Scientist: A glycine, with no side chain to cover its backbone, sits among the charged residues of this site on a ligand-binding SRPBCC domain-containing protein from Hymenobacteraceae.

The target sequence is MQLHLKTAVAQDYLQVFHAFDERLFRQLAPSYPRLKLLRFDGSEPGDVVEVELQTGLKSFRWTSLITDRSITGAEAYFIDQGQELPPPLKVWHHKHLVSRHGSGAIIHDIITYSTGFILLDWFLYPLMLAAFGMRGPVYRKVFGKV

The starting antibody Fv is VH: QVQLVQSGAEVKKPGSSVKVSCKASGGSFSHDRVSWVRQAPGQGLEWMGWILPFSGYTNYAQKFQGRVIITADESSNTAYMELNSLKSEDTAVYYCAKALPPKNSGTYRGNRKILAIWGQGTMVTVSS VL: DIVLTQTPLSLPVSLGDQASISCRSSQSLIDDGGNHRLHWYLQKPGQSPKLLIYKVSNRASGVPDRFSGSGSGTDFTLKISRVEAEDLGVYFCSQDYYRQGLTFGAGTKLELK

Predicted starting complex, target first:
């Protein structure tokens, strides 16, 4: 199952991409479930990001590995892949892409997820869209509205 | 403090393979890269590749792509470097090395590729 | 690949001298976080390399303050304010910039006159 969310911002794509750090990660965290950041190495290949999802009754580990990173004259991206995922997720692939757009940029959140069951993947789709759609206002606040 | 202990010296014939081990002692690899670096006699240091033991994710130097296989066994806290199709120019000391784990998320950011802990080295001699 | 050029390749000194070793990179080593990805190692005879300085100027644990690093962009320098016998050996600069993997300079042998 794939999500592709786009957010236009006023800052240049390289400035935006270089601001993808621990501070931005904390600002993007949803209000629920609460994220406790356990480890943030960075966004270079081989870097690890670990969080604990706190749902109130149970906590779940989410461990991601950065597997790819690229910067070109038109776009920049890094890819995280899930290593430990909260049930029912089995696959997580998140491409963080920032593309040049005039004097500003477009931030792309390209997410591929799977539970191993296509009906459950479809059931989760609105929840995933809502959860990651909340990044748009944060990006505009940090990097400026177009 | 984690120490890296390597397997003993080996003498090999051209065309054969060698597999060097690197065991973490006094702790674990954690989720850190383990790098392999070699040094031919009287020469400089040459990075071969690294592995993340917990995931099996590897990165190889282009020079060694296709000849080197880096693996890890997380249950035994051991990483391995296998070099195939040995030639006399592969005669070198082979080192494993890793970063120190950070104490918290804001410490040593970007330090995870810096080689702070080194094994004692393993001499591999390739001669006919 | 990023090439690191060290000069001099051999540096004869007397104990108590000041020593200076240069490392020049074929391209800038500044990452997206503003860190210069250049490090210094010392290899004493018969020993494994040891980390001295990371990210240009940060001394590793247990490294005396007579060692200092400086530089930016492509030009970097390691200085030893007063050479002691334990400082003799081969000094390597190293980079870990981007996905290119790690590279090392050819080394500078610090030896007695």
């Amino acid at each position: 199952m794939q999500l592709h969310l786009k957010t236009a911002v006023a800052q240049d794509y390289l400035q935006v991409f270089h601001a993808f750090d621990e501070r931005l990660f904390r600002q993007l965290a949803p209000s629920y479930p609460r994220l406790k950041l356990l480890r943030f190495d960075g966004s270079e290949p081989g870097d690890v990001v670990e969080v604990e999802l706190q749902t109130g009754l149970k906590s779940f580990r989410w461990t991601s590995l950065i597997t790819d990173r690229s910067i070109t004259g038109a776009e920049a991206y890094f890819i995280d892949q899930g290593q430990e995922l909260p049930p029912p997720l089995k696959v997580w692939h998140h491409k963080h892409l920032v593309s040049r757009h005039g004097s500003g940029a477009i931030i792309h959140d390209i997410i591929t997820y799977s539970t191993g069951f296509i009906l459950l993947d479809w059931f989760l789709y609105p929840l995933m869209l809502a959860a990651f759609g909340m990044r748009g206002p944060v990006y505009r606040k940090v990097f400026g509205k177009v | 403090q984690v120490q890296l202990v390597q397997s003993g010296a080996e003498v090999k014939k051209p065309g054969s393979s060698v597999k060097v081990s690197c065991k973490a002692s006094g702790g674990s690899f954690s989720h850190d890269r383990v790098s392999w670096v070699r040094q031919a006699p009287g020469q400089g240091l040459e990075w071969m590749g690294w592995i993340l033991p917990f995931s099996g994710y590897t990165n190889y130097a282009q020079k060694f792509q296709g000849r080197v296989i880096i693996t890890a066994d997380e249950s035994s806290n051991t990483a391995y470097m296998e070099l195939n199709s040995l030639k006399s120019e592969d005669t070198a000391v082979y080192y494993c090395a890793k970063a120190l784990p950070p104490k918290n998320s804001g410490t040593y950011r970007g330090n995870r590729k810096i080689l702070a802990i080194w094994g004692q080295g393993t001499m591999v001699t390739v001669s006919s | 690949d990023i090439v690191l050029t060290q000069t001099p390749l051999s540096l004869p000194v007397s104990l108590g001298d000041q020593a200076s070793i240069s490392c020049r990179s074929s391209q800038s080593l500044i990452d997206d976080g503003g860190n210069h990805r250049l490090h210094w190692y010392l290899q004493k005879p018969g020993q494994s390399p040891k980390l001295l300085i990371y990210k240009v100027s940060n001394r590793a644990s247990g490294v005396p303050d007579r060692f200092s690093g400086s530089g930016s962009g492509t030009d970097f320098t390691l200085k030893i304010s007063r050479v002691e016998a334990e400082d003799l050996g081969v000094y390597f600069c190293s980079q870990d910039y981007y996905r290119q993997g790690l590279t090392f300079g050819a080394g500078t042998k610090l030896e007695l006159k």

Colleague: That is Gly46. Numbering is sequential along each chain; H: and L: mark the antibody's heavy and light chains, and unprefixed residues are the target's. All structures and binding effects here are computed estimates that await experimental confirmation.

Scientist: H:Asn111 in CDR-H3 has no steady target contact. H:Asn111→Tyr: keep or toss?

Colleague: Either; predicted binding is about the same, so the parent sequence stays. The tyrosine finds no partner, though H:Phe54 gains contact with Thr63.

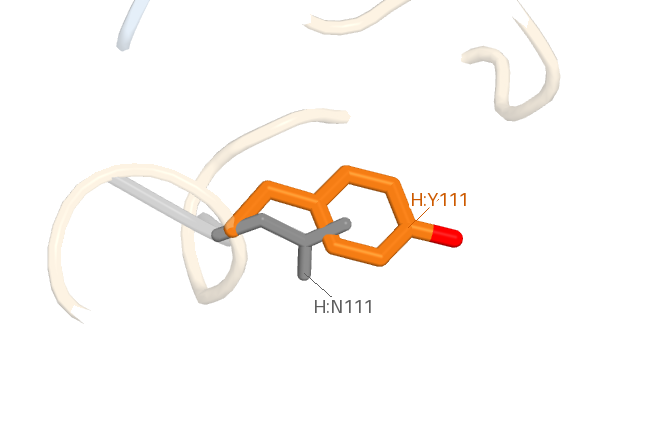
H:Asn111→Tyr, with no target residue near enough to draw; close-ups show old side chains gray, new ones orange and target residues blue. The close-ups each come from a single predicted structure, whose polar contacts are dashed; the text goes by what most predictions agree on, which may be fewer bonds.

Scientist: H:His31 in CDR-H1 hydrogen-bonds to Glu50 and, through its backbone, Arg39. Does H:His31→Lys bind more tightly?

Colleague: Yes, in the prediction, and it becomes the parent sequence. Lysine keeps the backbone bond and forms salt bridges with Glu50 and Glu84, which probably outweigh repulsion from nearby Arg61.

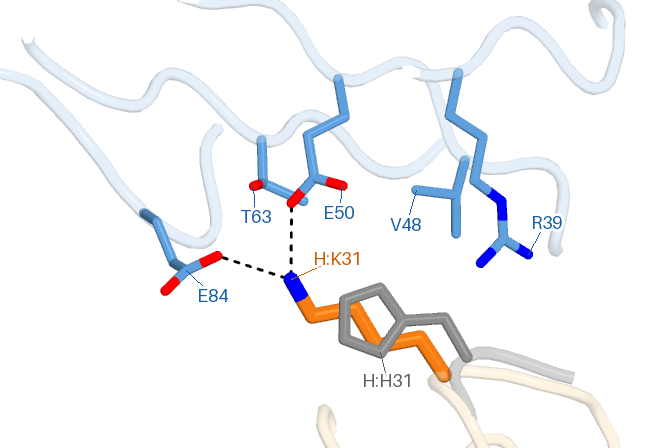
H:His31→Lys with Arg39, Val48, Glu50, Thr63 and Glu84.

Scientist: H:Lys31 holds those glutamates, and H:Lys113 in CDR-H3 pairs with Glu44. True or false: H:Lys31→Glu + H:Lys113→Tyr boosts affinity.

Colleague: False; predicted affinity falls sharply, and no reliable pose emerges. Both edits remove positive charges facing acids, and the new glutamate would likely be repelled.

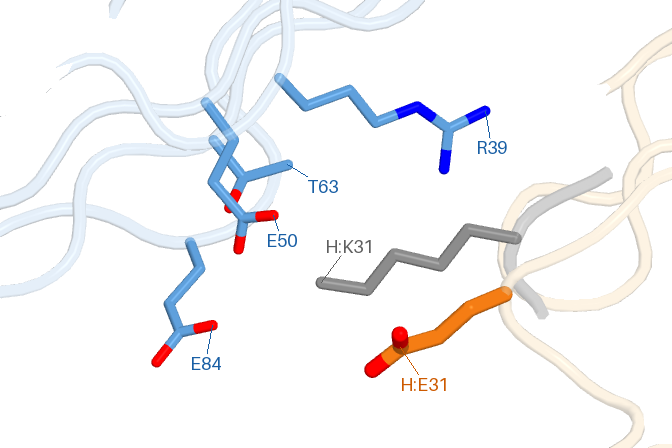
H:Lys31→Glu with Arg39, Glu50, Thr63 and Glu84.

Scientist: H:Tyr57 in CDR-H2 covers Pro45, Gly46, Leu65 and Thr67, hydrogen-bonding to Thr67's backbone. L:Asp32 in CDR-L1 pairs with Arg69. What does H:Tyr57→Lys + L:Asp32→Asn do to affinity?

Colleague: Lowers it greatly, as modelled. Lysine retains only Pro45, asparagine just grazes His18, and H:Lys113 loses Glu44. A flexible, charged chain is probably a poor substitute for a broad ring.

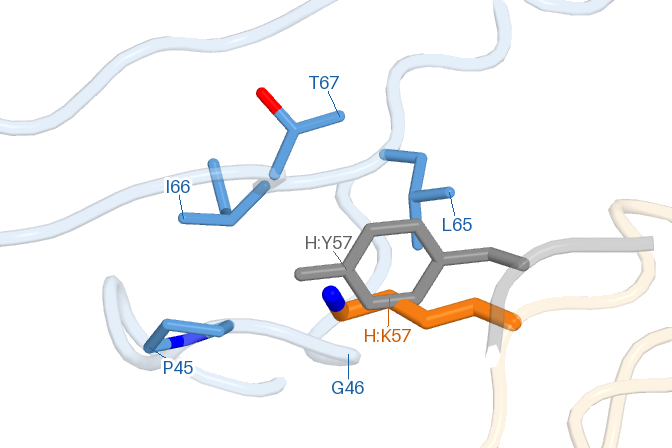
H:Tyr57→Lys with Pro45, Gly46, Leu65, Ile66 and Thr67.

Scientist: H:Ser30's backbone bonds to Arg39, and H:Leu52 lies against Gly46 and Leu65, on H:Tyr57's patch. Keep or toss H:Ser30→Asp + H:Leu52→Met + H:Tyr57→Ser?

Colleague: Toss; predicted binding is far worse. Aspartate and methionine preserve their contacts, but serine makes none that last, and H:Arg33 loses its salt bridge to Asp47. The missing ring is the likeliest cause.

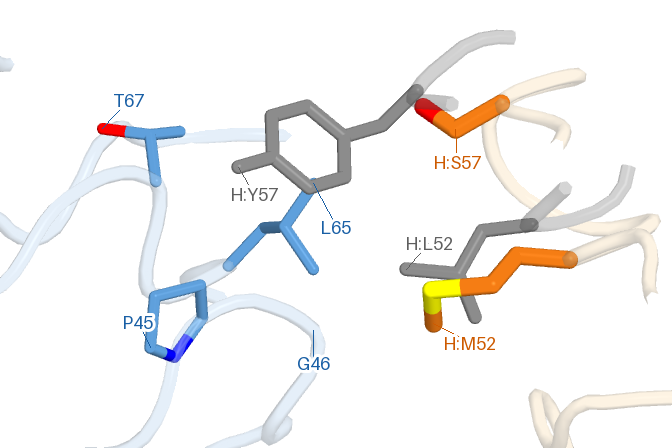
H:Tyr57→Ser and H:Leu52→Met with Pro45, Gly46, Leu65 and Thr67.

Scientist: L:Asp32→Ser changes Arg69's partner alone. Is binding tighter?

Colleague: No, the computed binding is essentially unchanged, and the parent sequence stands. Serine has no steady contact, so that salt bridge seems dispensable. This points to H:Tyr57→Lys as the costlier edit in the earlier pair.

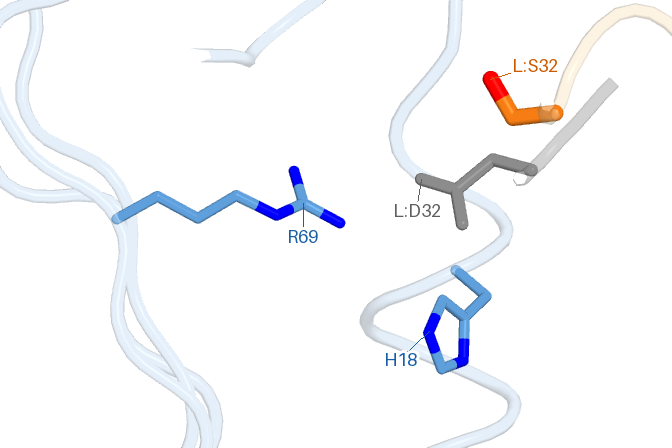
L:Asp32→Ser with His18 and Arg69.

Scientist: H:Tyr57 covers the Gly46 patch, and H:Tyr108 in CDR-H3 rests on Asp41. True or false: H:Tyr57→Glu + H:Tyr108→His improves affinity.

Colleague: False; expected affinity drops steeply. Glutamate only brushes Leu65, histidine only brushes Asp41, and the H:Arg33–Asp47 bridge goes. Putting a charge on a largely nonpolar patch plausibly contributes.

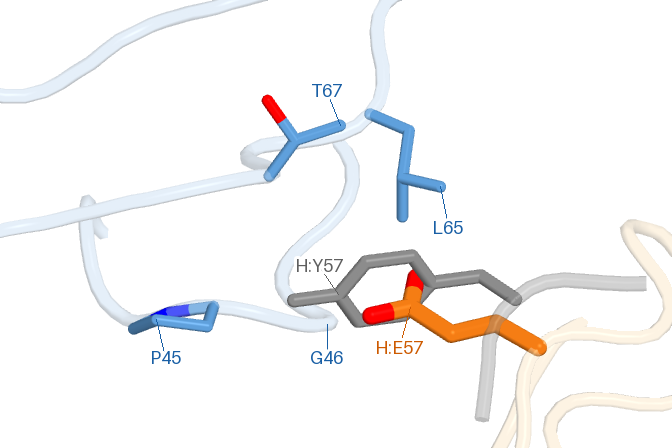
H:Tyr57→Glu with Pro45, Gly46, Leu65 and Thr67.

Scientist: H:Pro102 in CDR-H3 leans on Arg39, while H:Gly106 and L:Ile30 have no lasting contacts. Tell me what H:Pro102→Ile + H:Gly106→Thr + L:Ile30→Leu does.

Colleague: It leaves predicted affinity level, so none is kept. No new side chain engages the target. H:Arg112 now packs against Arg39, perhaps compensating for the proline.

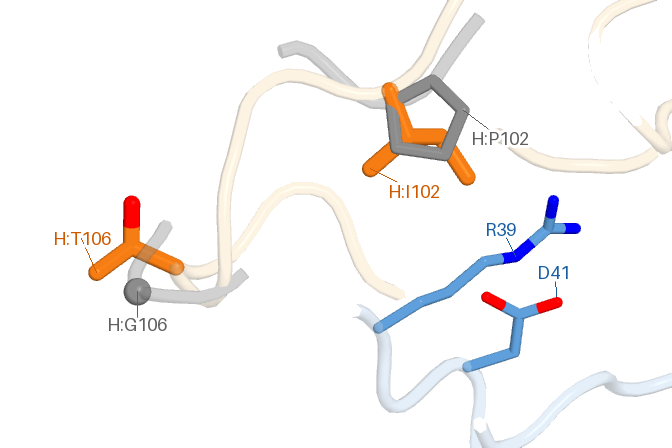
H:Gly106→Thr and H:Pro102→Ile with Arg39 and Asp41.

Scientist: H:Ser105 in CDR-H3 hydrogen-bonds to Leu37's backbone and touches Leu38. H:Ser105→Gly: keep or toss?

Colleague: Either; modelled binding is unaffected, and serine stays. Glycine loses the bond and hardly reaches Leu38, suggesting those contacts add little.

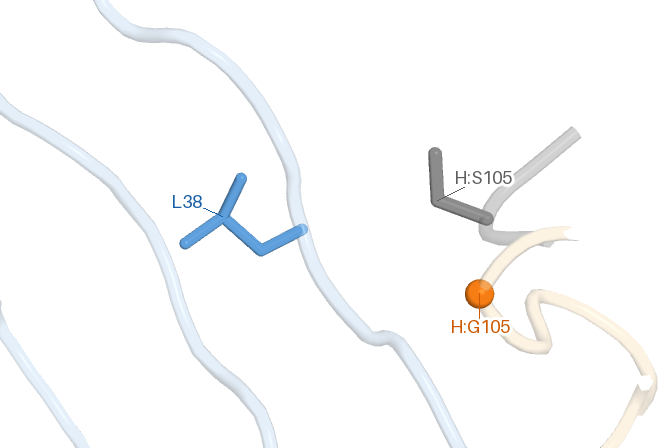
H:Ser105→Gly with Leu38, the old binder laid onto the new pose.

Scientist: H:Arg33 in CDR-H1 bonds to Pro45's backbone, lies on Gly46 and pairs with Asp47. H:Ser55 skims Leu65 and Gln83, and H:Tyr108 meets Asp41. Does H:Arg33→Met + H:Ser55→Gly + H:Tyr108→Val bind more tightly?

Colleague: No; predicted binding is much weaker, with no dependable pose. Methionine can supply neither arginine's charge nor its hydrogen bond, a plausible cause, though the other edits may contribute.

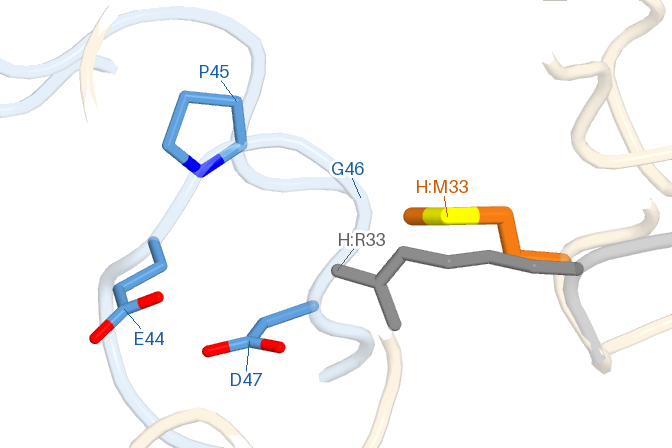
H:Arg33→Met with Glu44, Pro45, Gly46 and Asp47.

Scientist: H:Trp50 in CDR-H2 joins H:Arg33 on Gly46. True or false: H:Arg33→Leu + H:Trp50→Leu strengthens binding.

Colleague: False; computed affinity goes down. H:Leu33 scarcely meets Gly46, H:Leu50 has no steady contact, and H:Leu52 loses Gly46 too. The leucines seem too short to cover it, and neither can pair with Asp47.

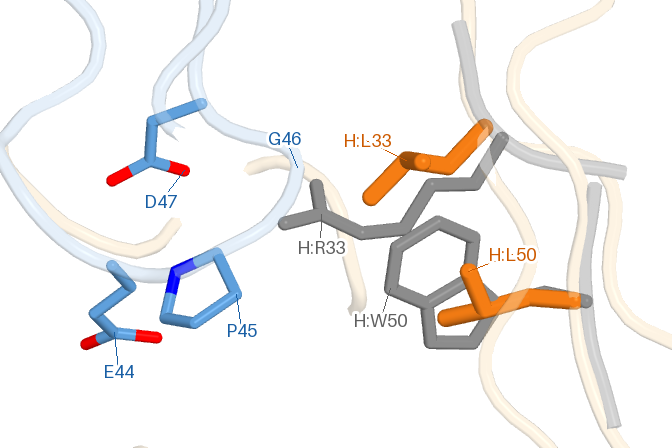
H:Arg33→Leu and H:Trp50→Leu with Glu44, Pro45, Gly46 and Asp47.

Scientist: H:Ser55 skims Leu65 and Gln83, and H:Lys113 bridges to Glu44. What does H:Ser55→Ile + H:Lys113→Arg do to affinity?

Colleague: Leaves it about unchanged in the prediction, so neither is adopted. Isoleucine packs against both neighbours, but arginine hardly reaches Glu44, H:Phe54 loses Gln83 and H:Asp32 loses Arg39. Gains and losses may cancel.

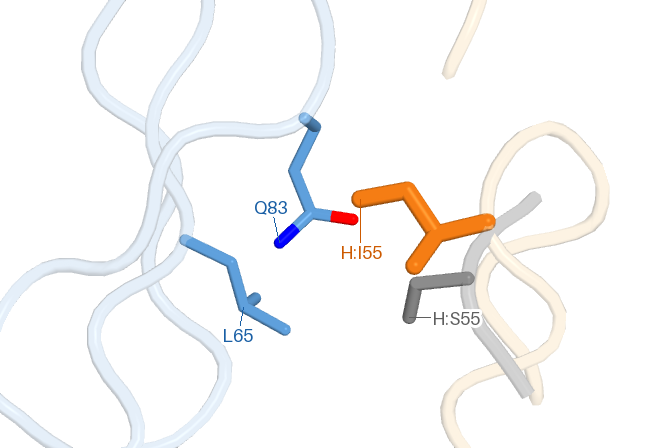
H:Ser55→Ile with Leu65 and Gln83.

Scientist: H:Asp32 forms a salt bridge with Arg39, and H:Phe54 sits against Val48 and Gln83. Keep or toss H:Asp32→Tyr + H:Phe54→His?

Colleague: Toss; expected binding worsens greatly, and no trustworthy pose remains. Removing a charge pair while putting a more polar ring beside Val48 could explain it, but the effects can't be separated.

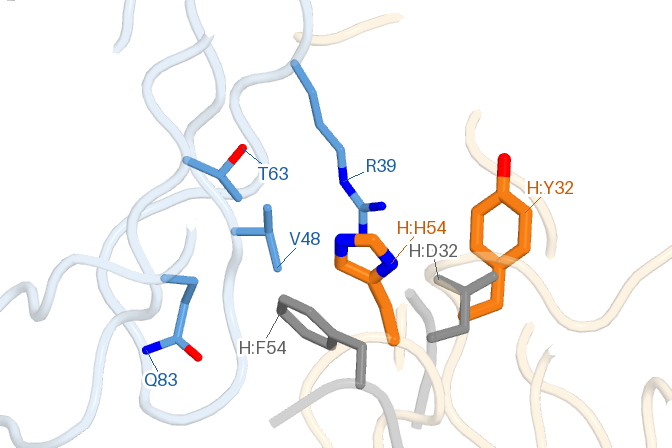
H:Phe54→His and H:Asp32→Tyr with Arg39, Val48, Thr63 and Gln83.

Scientist: H:Tyr57 has its packing and its bond to Thr67's backbone; H:Thr107 has no steady partner. Is the H:Tyr57→Phe + H:Thr107→Glu variant tighter?

Colleague: Yes, it is predicted to bind more tightly and becomes the parent sequence. Phenylalanine keeps all the packing without the hydrogen bond, suggesting the ring is what counts. Glutamate finds no partner, and the contacts don't explain the gain.

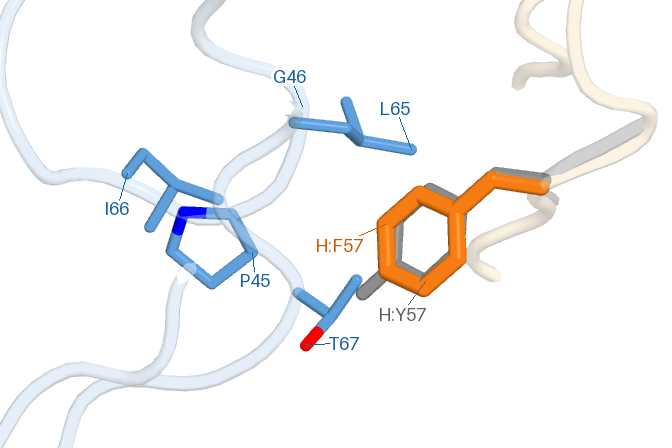
H:Tyr57→Phe with Pro45, Gly46, Leu65, Ile66 and Thr67.

Scientist: H:Leu52 touches Gly46 and Leu65, H:Ser55 skims Leu65 and Gln83, and H:Asn111 is unengaged. True or false: H:Leu52→Val + H:Ser55→Ala + H:Asn111→Tyr boosts affinity.

Colleague: True; predicted affinity rises greatly, making this the parent sequence. Valine keeps only Gly46, alanine still skims, and tyrosine stays unengaged. Elsewhere, H:Tyr108 gains packing and a hydrogen bond to Glu22's backbone, and H:Phe54 reaches Thr63. Smaller CDR-H2 side chains may let the antibody settle better, since H:Asn111→Tyr alone was neutral earlier, but no edit can claim the credit.

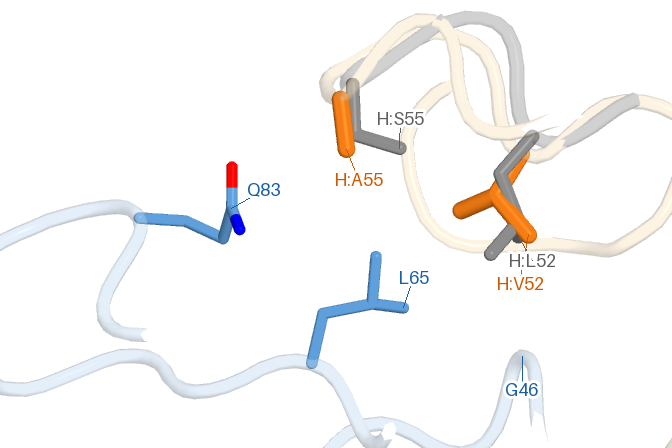
H:Leu52→Val and H:Ser55→Ala with Gly46, Leu65 and Gln83.

Scientist: H:Asp32 pairs with Arg39, H:Phe57 covers the Gly46 patch, and H:Arg109 grazes His18, Asp21, Asp41 and Glu44. Tell me what H:Asp32→His + H:Phe57→Asp + H:Arg109→Tyr does.

Colleague: It lowers modelled affinity sharply. Histidine only brushes Arg39, aspartate keeps just Leu65, and tyrosine just grazes Asp41. H:Tyr108 also lets go of Glu22 and Gly42. The lost ring and salt bridge are both suspects.

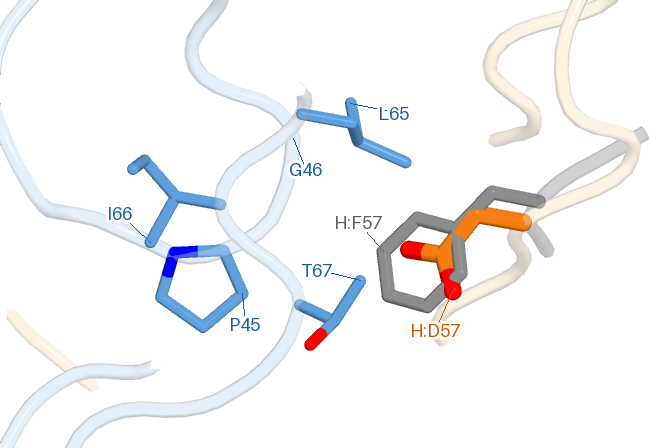
H:Phe57→Asp with Pro45, Gly46, Leu65, Ile66 and Thr67.

Scientist: In CDR-L3, L:Tyr98 lies against Glu44 and Arg69, and L:Arg99 pairs with Asp68. With H:Phe57 on its patch, keep or toss H:Phe57→Asp + L:Tyr98→Lys + L:Arg99→Thr?

Colleague: Toss; predicted binding is far weaker. Aspartate again holds only Leu65, lysine hardly meets Glu44, and threonine trades the salt bridge for contact with Pro45. H:Tyr108 again loses Glu22 and Gly42, implicating the shared edit, though the light-chain edits may add to the damage.

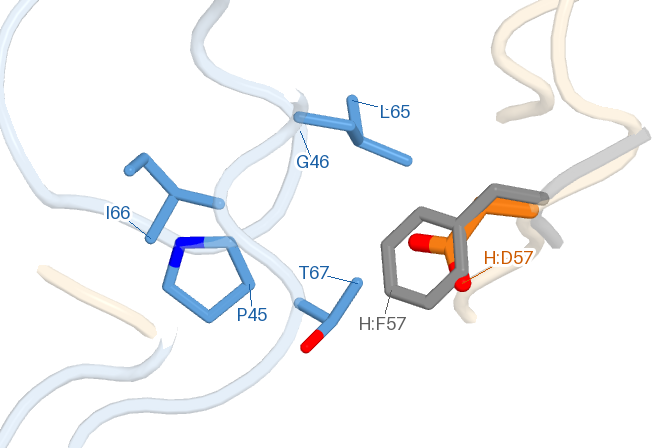
H:Phe57→Asp with Pro45, Gly46, Leu65, Ile66 and Thr67.

Scientist: Which design comes out best?

Colleague: The one carrying H:His31→Lys + H:Leu52→Val + H:Ser55→Ala + H:Tyr57→Phe + H:Thr107→Glu + H:Asn111→Tyr. It is predicted to bind far better than the start, with a confidently modelled interface.

Its sequence is VH: QVQLVQSGAEVKKPGSSVKVSCKASGGSFSKDRVSWVRQAPGQGLEWMGWIVPFAGFTNYAQKFQGRVIITADESSNTAYMELNSLKSEDTAVYYCAKALPPKNSGEYRGYRKILAIWGQGTMVTVSS VL: DIVLTQTPLSLPVSLGDQASISCRSSQSLIDDGGNHRLHWYLQKPGQSPKLLIYKVSNRASGVPDRFSGSGSGTDFTLKISRVEAEDLGVYFCSQDYYRQGLTFGAGTKLELK

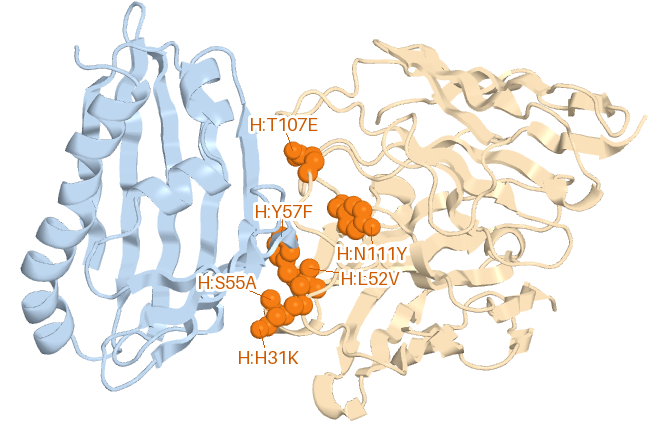
The final complex, with the target pale blue, the binder pale orange and side chains that differ from the start as orange spheres.

Scientist: So what does this target want?

Colleague: The predictions favor an aromatic ring at H:57 over Pro45, Gly46, Leu65 and Thr67, with no hydroxyl needed. Around it they favor H:Trp50 on Gly46, H:Phe54 on Val48, and compact residues at H:52 and H:55. They also favor matched charges: lysine at H:31 for Glu50 and Glu84, arginine at H:33 for Asp47, and aspartate at H:32 for Arg39. H:Tyr108 adds contact from Glu22 to the Asp41 loop, while L:32 and H:105 tolerate losing their contacts.

They disfavor small or charged residues at H:57, an acid at H:31 and nonpolar replacements for H:Arg33. Those warnings, like most of these preferences, rest on combined edits; only the benefit of lysine at H:31 is isolated.